The target is a DUF5082 domain-containing protein, or possibly one domain of it. The binding site is mostly helical, with a few loop residues.

Target sequence: MLSKYYPEIMKIQLREFKRLSKAHEKAIERLMKMNEPDNMQSHTTQRYWQTHNKIEQCEKEMRTIIEELNELEKRFHWLDNLHQERFHFLTKDEELFKKITGLMDIYK

The binder is an antibody Fv, with each chain numbered sequentially. Its heavy and light chain residues are marked HC and LC; unmarked residues belong to the target.

Starting design: VH: QVQLQQPGAELVKPGASVKLSCKASGYFFTYRAMHWVKQRPGRGLEWIGRIEPGDGDTAYNEKFKSKATLQVDKPSSTAYMQLSSLTSEDSAVYYCARSFRGPNSPIDYWGQGTTLTVSS VL: QAVVTQESALTTSPGETVTLTCRSSTGAITESSALNWVQEKPDHLFTGLIGGVSYRFPGVPARFSGSLIGDKAALTITGGQTEDEAIYFCALTHNSLGVFGGGTKLTVL

In silico complex, binder last:
Amino acid sequence: MLSKYYPEIMKIQLREFKRLSKAHEKAIERLMKMNEPDNMQSHTTQRYWQTHNKIEQCEKEMRTIIEELNELEKRFHWLDNLHQERFHFLTKDEELFKKITGLMDIYK
Amino acid sequence: QVQLQQPGAELVKPGASVKLSCKASGYFFTYRAMHWVKQRPGRGLEWIGRIEPGDGDTAYNEKFKSKATLQVDKPSSTAYMQLSSLTSEDSAVYYCARSFRGPNSPIDYWGQGTTLTVSS
Amino acid sequence: QAVVTQESALTTSPGETVTLTCRSSTGAITESSALNWVQEKPDHLFTGLIGGVSYRFPGVPARFSGSLIGDKAALTITGGQTEDEAIYFCALTHNSLGVFGGGTKLTVL
Repeated sequence: MLSKYYPEIMKIQLREFKRLSKAHEKAIERLMKMNEPDNMQSHTTQRYWQTHNKIEQCEKEMRTIIEELNELEKRFHWLDNLHQERFHFLTKDEELFKKITGLMDIYK
Repeated sequence: QVQLQQPGAELVKPGASVKLSCKASGYFFTYRAMHWVKQRPGRGLEWIGRIEPGDGDTAYNEKFKSKATLQVDKPSSTAYMQLSSLTSEDSAVYYCARSFRGPNSPIDYWGQGTTLTVSS
Repeated sequence: QAVVTQESALTTSPGETVTLTCRSSTGAITESSALNWVQEKPDHLFTGLIGGVSYRFPGVPARFSGSLIGDKAALTITGGQTEDEAIYFCALTHNSLGVFGGGTKLTVL
């Protein structure tokens, strides 16, 4: 019974994290382009600092999801192996899975 | 909240090496750069170098290339600076400071510094 | 070698406006320069104030502003307060290498 609900909770969190991860990557790419030495971008532009703040907000929300996933794992730690197998199969996105599990280990 | 935690003080002997630490929290460590800065009374601030935790890329002030080595440990979100062949000229406060990635990004957060005393 | 030059000391009074300047030996400071301003208060308390020429970091009081005056960067404190007594550093990045100015000691009497 718990194992059935655990994948559903994870799916909701994974969908939100994927959305944030894409927004984060786009904002980083945009900022790096503005920050190139040869582009002579002004750090005073509203667009530069709005992009910077978007990155910070995405990371804050992504960290919150990682903390929630770590809390779920603690609460259901006796299901660790089952959780890993279901998480892997349910997402079908190997790169996202590796990113999330890596961050979960860092922010345990 | 962003925090950069440094030990308050280190006491070492001349000729030795020391490895200063900077524990980062409150942000994604690999998406930012870490700078190291030296402060001595009356000498202002001297930029030592920068490390990119994501790929380990470094840039050094030429004055410090033979003195300082910058490293990171990504799993612990910790930056390190090793100072070698210590002399009394190395006695100073050493700060870690964060910026966004890339060479032109301004520093936005500072650690409180480690006071290094090199004394026999 | 790039050298960043600042006034060594300035004195002001509460409520007055004071302007600190920052000059680079490598040429004029422009809107595209990788510049920032940092405040040092007692016990080595460093706080970022301005990123680039004029972007005030979140949480920095509105009385702090950055600008260009001719070839120099400027930090203006409009209506200075006693807690603004500090050392102010200008930092530049040139060819991916950071350089700090000597710092301006601001005294508020």

All structures and binding outcomes here are computed, and none has been measured. Each mutant is compared with the template, the best design so far.

## Mutant 1

Q: Is HC Y31F with LC Y55N expected to keep, gain or lose binding?

A: It is likely to lose binding. Without its hydroxyl, HC residue 31 keeps His24 but trades Ile28 for Glu59, Met62 and Lys99. LC Asn55 still touches Trp49, adding a hydrogen bond there and packing on Tyr48. Elsewhere, HC Arg98 loses its salt bridge to Glu56, and other HC contacts with Ile28 and Asn35 disappear, perhaps outweighing the gains.

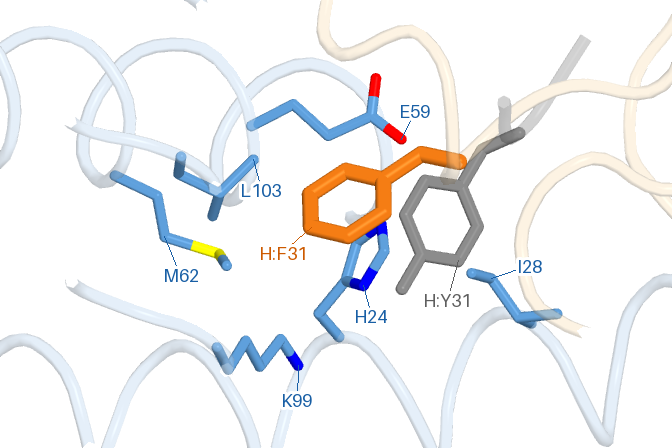
HC Y31F near His24, Ile28 and Glu59, with the old side chain gray, the new one orange and target residues blue. Throughout, dashed lines are the polar contacts of just the one model drawn; the discussion ignores those that don't recur across predictions.

## Mutant 2

Q: What verdict would you give HC F28I with HC D108N?

A: Very unfavourable; predicted binding drops sharply. In the template, HC Phe28, in CDR-H1, lies against Glu59, Met62, Arg63, Leu103 and Tyr107. The mutant cannot be placed reliably. Removing HC Asp108's negative charge near Glu56 should ease repulsion, so the lost ring is the likelier culprit.

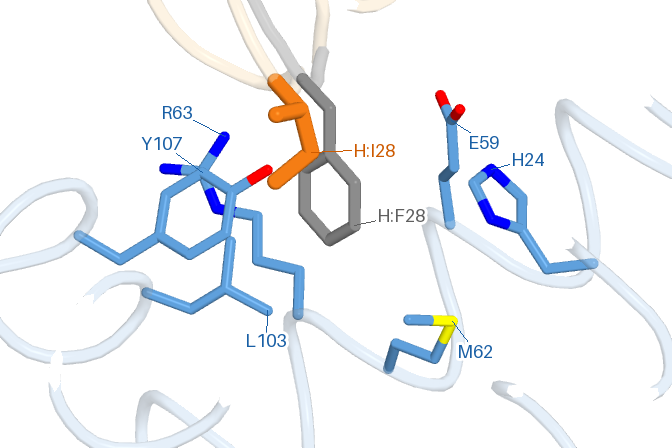
HC F28I near Met62, Leu103 and Tyr107.

## Mutant 3

Q: What's the verdict on HC F100N, HC N104M and LC G98A?

A: Favourable: predicted binding improves. In CDR-H3, HC Phe100 packs against Ile28, Leu31, His52 and Ile55. Asparagine keeps only Leu31 but hydrogen-bonds to Tyr48 and His52, suggesting that this spot suits a polar group. HC Met104 turns a glancing contact into packing on Asn35 and Pro37, plus a backbone hydrogen bond to Asn35. LC residue 98 makes no lasting contact. The three share the credit and enter the template.

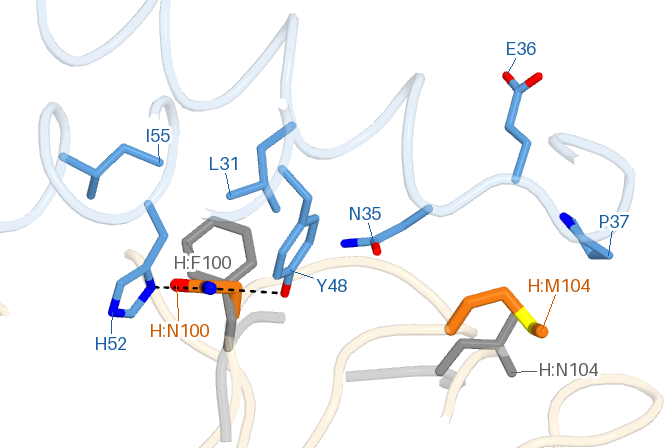
HC F100N and N104M near Asn35, Pro37, Tyr48 and His52.

## Mutant 4

Q: Does the antibody bind better with HC G26L, F29Y and R101K?

A: No, it is predicted to bind worse. HC Leu26 swaps glycine's backbone hydrogen bond to Arg63 for packing on Glu59, Arg63 and Tyr107. HC Phe28 loses those last two, as though crowded out. HC Lys101 keeps the backbone bond to Asn35 but lacks arginine's packing on Met32, while HC residue 29 has no steady partner.

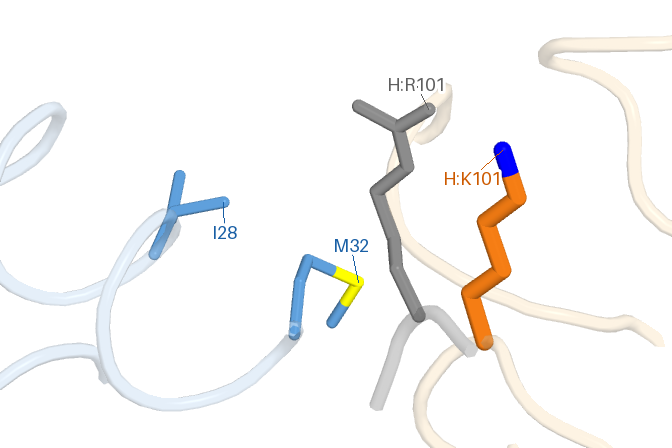
HC R101K near Ile28 and Met32.

## Mutant 5

Q: Do HC P103V, HC M104L and LC G52P disrupt association?

A: No, modelled association is about the same. HC residue 103 only grazes the target either way. HC Leu104 keeps packing on Asn35 but loses methionine's Pro37 contact and the backbone bond. LC Pro52 settles against Thr45 and Tyr48, which glycine hardly engages, so gains may offset losses. The template stays.

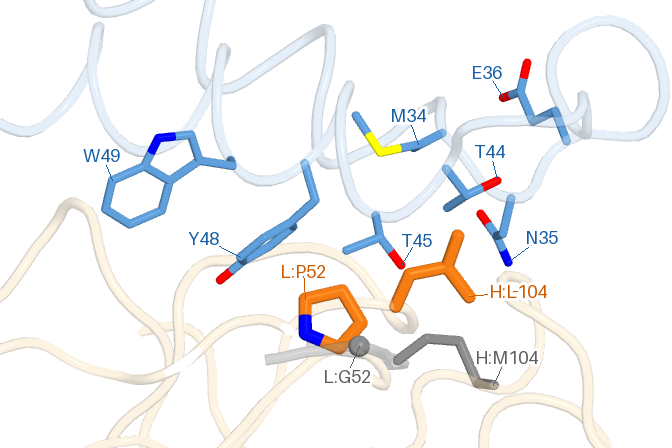
HC M104L and LC G52P near Asn35, Thr45 and Tyr48.

## Mutant 6

Q: Should we expect HC Y31F with HC R101D to keep, gain or lose binding?

A: Expect a large loss. HC Phe31 retains His24 and Ile28 but loses Lys99, to which tyrosine hydrogen-bonds in this template. HC Asp101 keeps arginine's contacts with Met32 and Asn35, although HC Met104 loses its Asn35 bond and Pro37 packing. Reversing a charge near an acidic patch may contribute; the contacts alone hardly explain so large a drop.

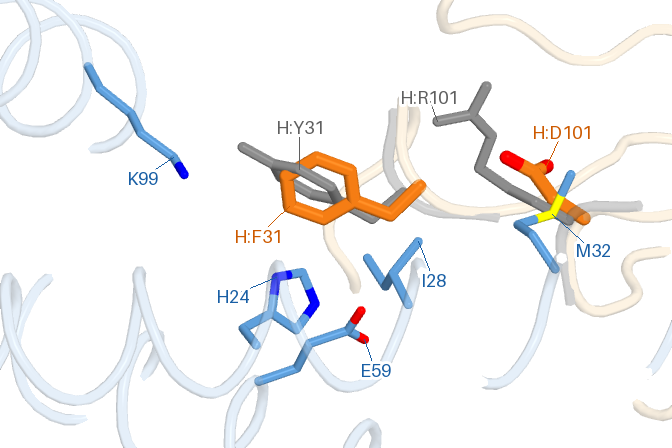
HC Y31F and R101D near His24, Met32 and Lys99.

## Mutant 7

Q: How would you judge HC F28M with HC S105D?

A: Very unfavourable; computed binding falls steeply. No dependable pose emerges. Methionine is hydrophobic but lacks the flat face that HC Phe28 offers Met62, Leu103 and Tyr107. Aspartate also puts a charge where HC Ser105 hydrogen-bonds to Asn35. Either could be responsible.

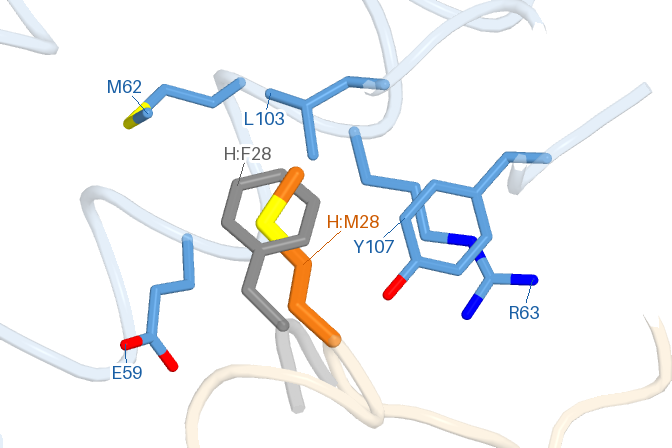
HC F28M near Met62, Leu103 and Tyr107.

## Mutant 8

Q: What's the verdict on LC S32M with LC L97R?

A: Favourable, with stronger predicted binding. In CDR-L1, LC Ser32 packs on Met40 and hydrogen-bonds to its backbone; methionine keeps only the packing. LC residue 97 has no steady contact before or after, so the contacts leave the gain unexplained. Both substitutions join the template.

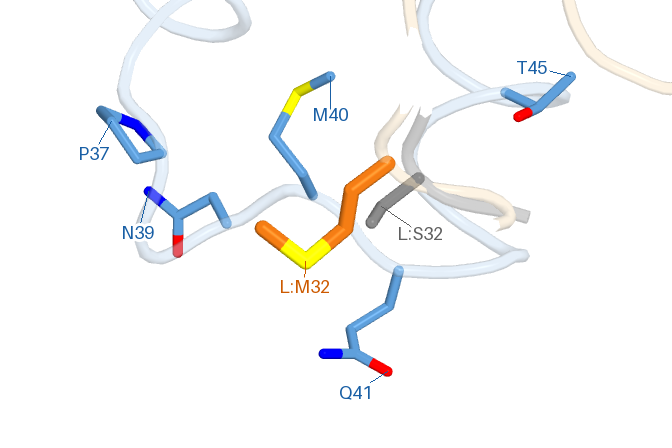
LC S32M near Met40 and Gln41.

## Mutant 9

Q: Is binding better with HC F28L and HC R32I?

A: No, it is predicted to be far worse. Leucine shrinks the HC Phe28 side chain, and isoleucine cannot form HC Arg32's salt bridges to Glu56 and Glu59. The model finds no convincing pose, plausibly because packing and charge pairing suffer together.

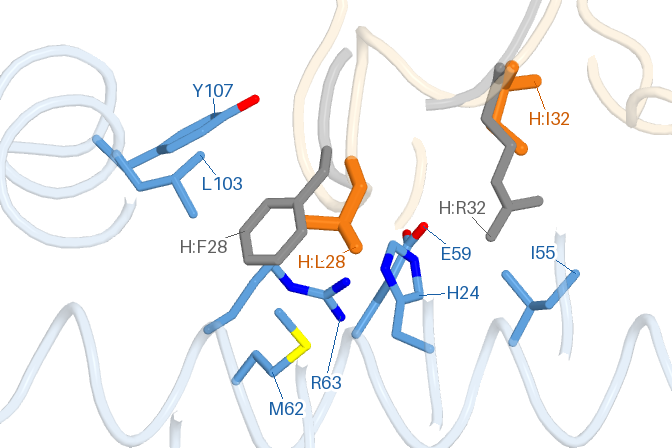
HC F28L and R32I, laid onto the template's pose, near Glu59, Met62 and Tyr107.

## Mutant 10

Q: Do HC F29L, HC Y31N and LC V53I disrupt association?

A: Yes, modelled association weakens. HC Leu29 loses the backbone hydrogen bond to Tyr107 seen with phenylalanine. HC Asn31 keeps Ile28 but, perhaps being shorter than tyrosine, misses His24. LC Ile53 gives up valine's faint touch on Thr45. The CDR-H1 losses probably matter more.

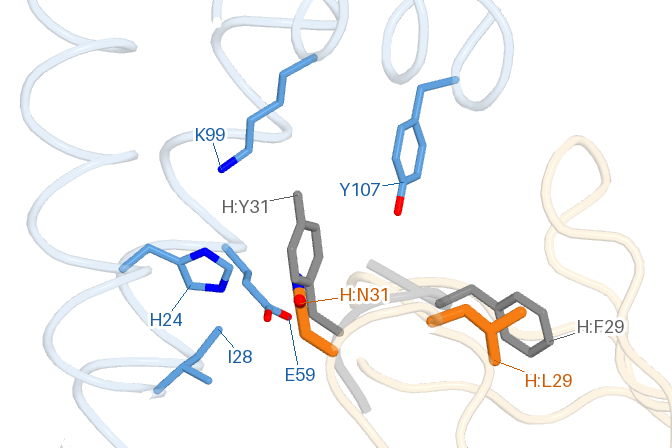
HC Y31N and F29L near His24, Ile28 and Tyr107.

## Mutant 11

Q: Is HC G102S with LC Y55S likely to keep, gain or lose binding?

A: It is likely to lose a great deal. In CDR-L2, LC Tyr55 packs on Trp49 and hydrogen-bonds to Asn53; serine does neither, touching Thr45 instead. LC Gly51's backbone bond to Trp49 also goes. HC Ser102 packs on Leu31 and Met32 where glycine makes little contact, so the loosened hold on Trp49 seems the likelier cause.

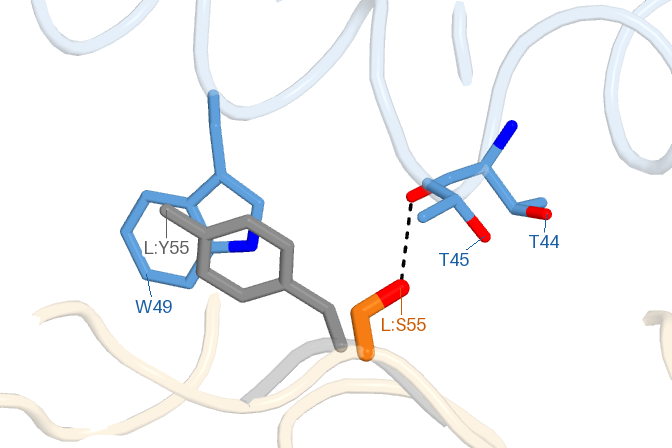
LC Y55S, with the old binder laid onto the new pose, near Thr45 and Trp49.

## Mutant 12

Q: What verdict would you give HC F28Y, HC D108A and LC Y55F?

A: Very unfavourable; predicted binding goes far down. The pose becomes uncertain. HC Tyr28 keeps the ring but adds a hydroxyl that may fit poorly near Met62 and Leu103. LC Phe55 lacks the hydroxyl for bonding to Asn53, and HC Ala108 removes the charge near Glu56. Their effects cannot be separated.

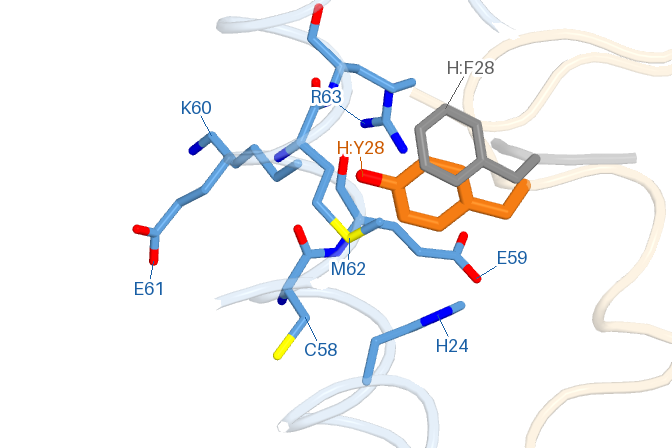
HC F28Y, laid onto the template's pose, near Glu59, Met62 and Arg63.

## Mutant 13

Q: What's the verdict on HC F28R with LC F57K?

A: Very unfavourable, with much weaker predicted binding. Both substitutions replace a ring with a flexible positive side chain, one beside Met62, Arg63 and Leu103, the other against Trp49. No reliable pose remains, perhaps because burying charge against these surfaces is costly.

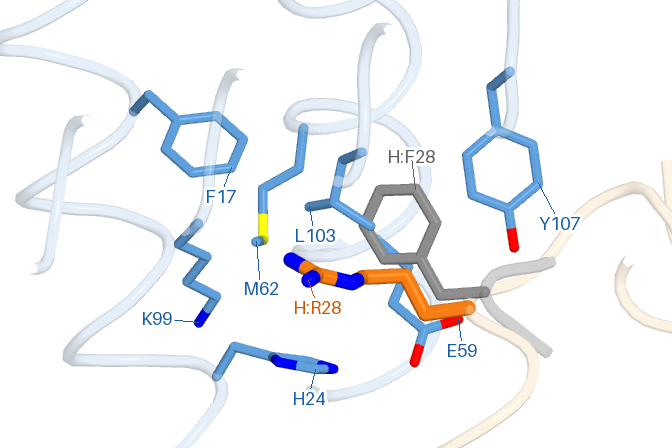
HC F28R, laid onto the template's pose, near Met62, Leu103 and Tyr107.

## Mutant 14

Q: Does the antibody bind better with HC A33S and LC M32N?

A: Yes, better in the model. LC Met32 merely packs on Met40, whereas asparagine hydrogen-bonds to the backbones of Met40, Gln41 and His43 and packs on Gln41. An amide, which both donates and accepts hydrogen bonds, suits exposed backbone. HC Ser105 also gains packing on Tyr48. HC residue 33 makes no steady contact, so the asparagine probably contributes more. Both are carried forward.

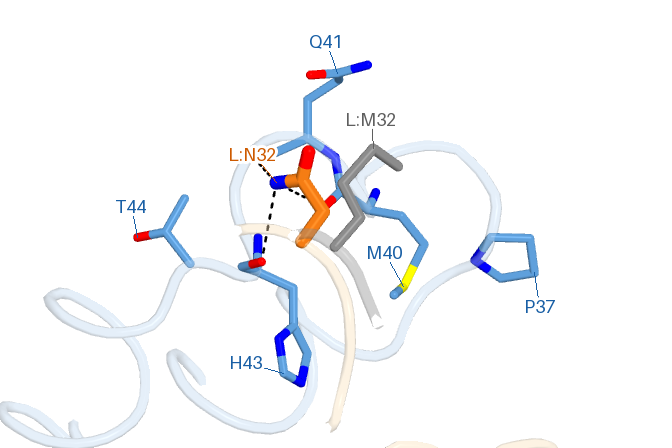
LC M32N near Met40, Gln41 and His43.

## Mutant 15

Q: Does HC P103Q with LC A34H disrupt association?

A: Yes, the prediction is weaker association. HC Gln103 packs on Pro37 instead of proline's Asn35. LC Ala34 only brushes His43; histidine hydrogen-bonds to Asn35 and the Met34 backbone and packs on Asn35, Met40 and His43. However, HC Ser105 loses its hydrogen bond and packing with Tyr48, so the added contacts may come at the price of shifting CDR-H3.

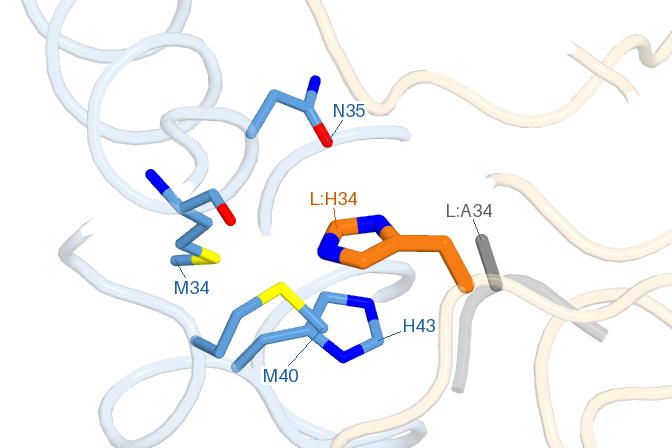
LC A34H near Met34, Asn35, Met40 and His43.

## Mutant 16

Q: Are HC F28L, G102Y and S105W expected to keep, gain or lose binding?

A: A large loss is expected. No trustworthy pose results. Leucine again removes the HC Phe28 ring, while bulky aromatics replace HC Gly102, which skims Met32 and Asn35, and HC Ser105, which bonds to Tyr48. Crowding may compound the lost packing.

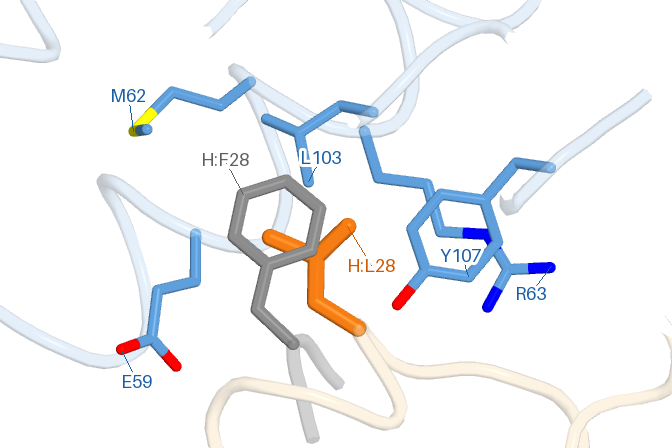
HC F28L near Met62, Leu103 and Tyr107.

## Mutant 17

Q: How would you judge HC F28P with HC D108Y?

A: Very unfavourable; computed binding falls far. Again the antibody cannot be placed with confidence. Proline constrains the backbone and probably cannot span HC Phe28's patch from Glu59 to Tyr107. HC Tyr108 exchanges the charge near Glu56 for bulk that may also interfere.

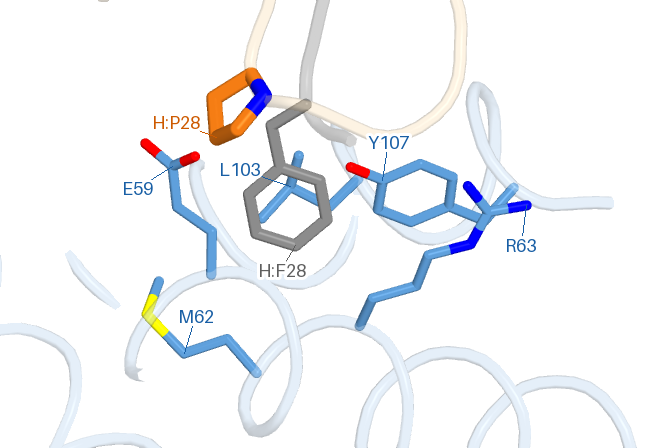
HC F28P near Glu59, Met62 and Tyr107.

## What the target wants

The best design is mutant 14, predicted to bind far better than the start, with a confidently modelled interface. It carries HC A33S, F100N and N104M and LC S32N, L97R and G98A.

Final design: VH: QVQLQQPGAELVKPGASVKLSCKASGYFFTYRSMHWVKQRPGRGLEWIGRIEPGDGDTAYNEKFKSKATLQVDKPSSTAYMQLSSLTSEDSAVYYCARSNRGPMSPIDYWGQGTTLTVSS VL: QAVVTQESALTTSPGETVTLTCRSSTGAITENSALNWVQEKPDHLFTGLIGGVSYRFPGVPARFSGSLIGDKAALTITGGQTEDEAIYFCALTHNSRAVFGGGTKLTVL

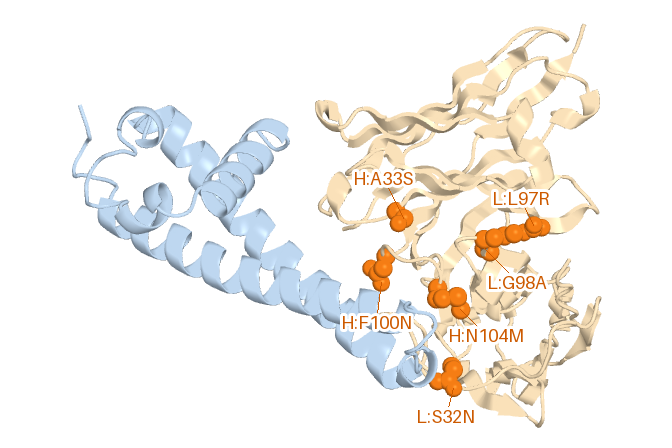
The whole final complex, with the target pale blue, the binder pale orange and side chains that differ from the start as orange spheres.

The predictions favour aromatic rings at HC Phe28 against Met62, Leu103 and Tyr107, HC Tyr31 against His24 and Ile28, and LC Tyr55 and LC Phe57 against Trp49. Every mutant replacing HC Phe28 loses a reliable pose, although each carries other substitutions too.

They also favour keeping positive charge at HC Arg32, facing Glu56 and Glu59, and HC Arg98, facing Glu56. Small polar side chains suit the hydrogen-bonding sites: HC Asn100 for Tyr48 and His52, HC Ser105 for Tyr48, and LC Asn32 for the backbone around Gln41. HC Met104 supplies flexible packing on Asn35 and Met40.

The models argue against replacing those rings, reversing the charge of HC Arg101, or adding bulk that displaces existing contacts. Removing HC Asp108 looks attractive so close to Glu56, but it is only tried alongside HC Phe28 substitutions, so its value remains unknown.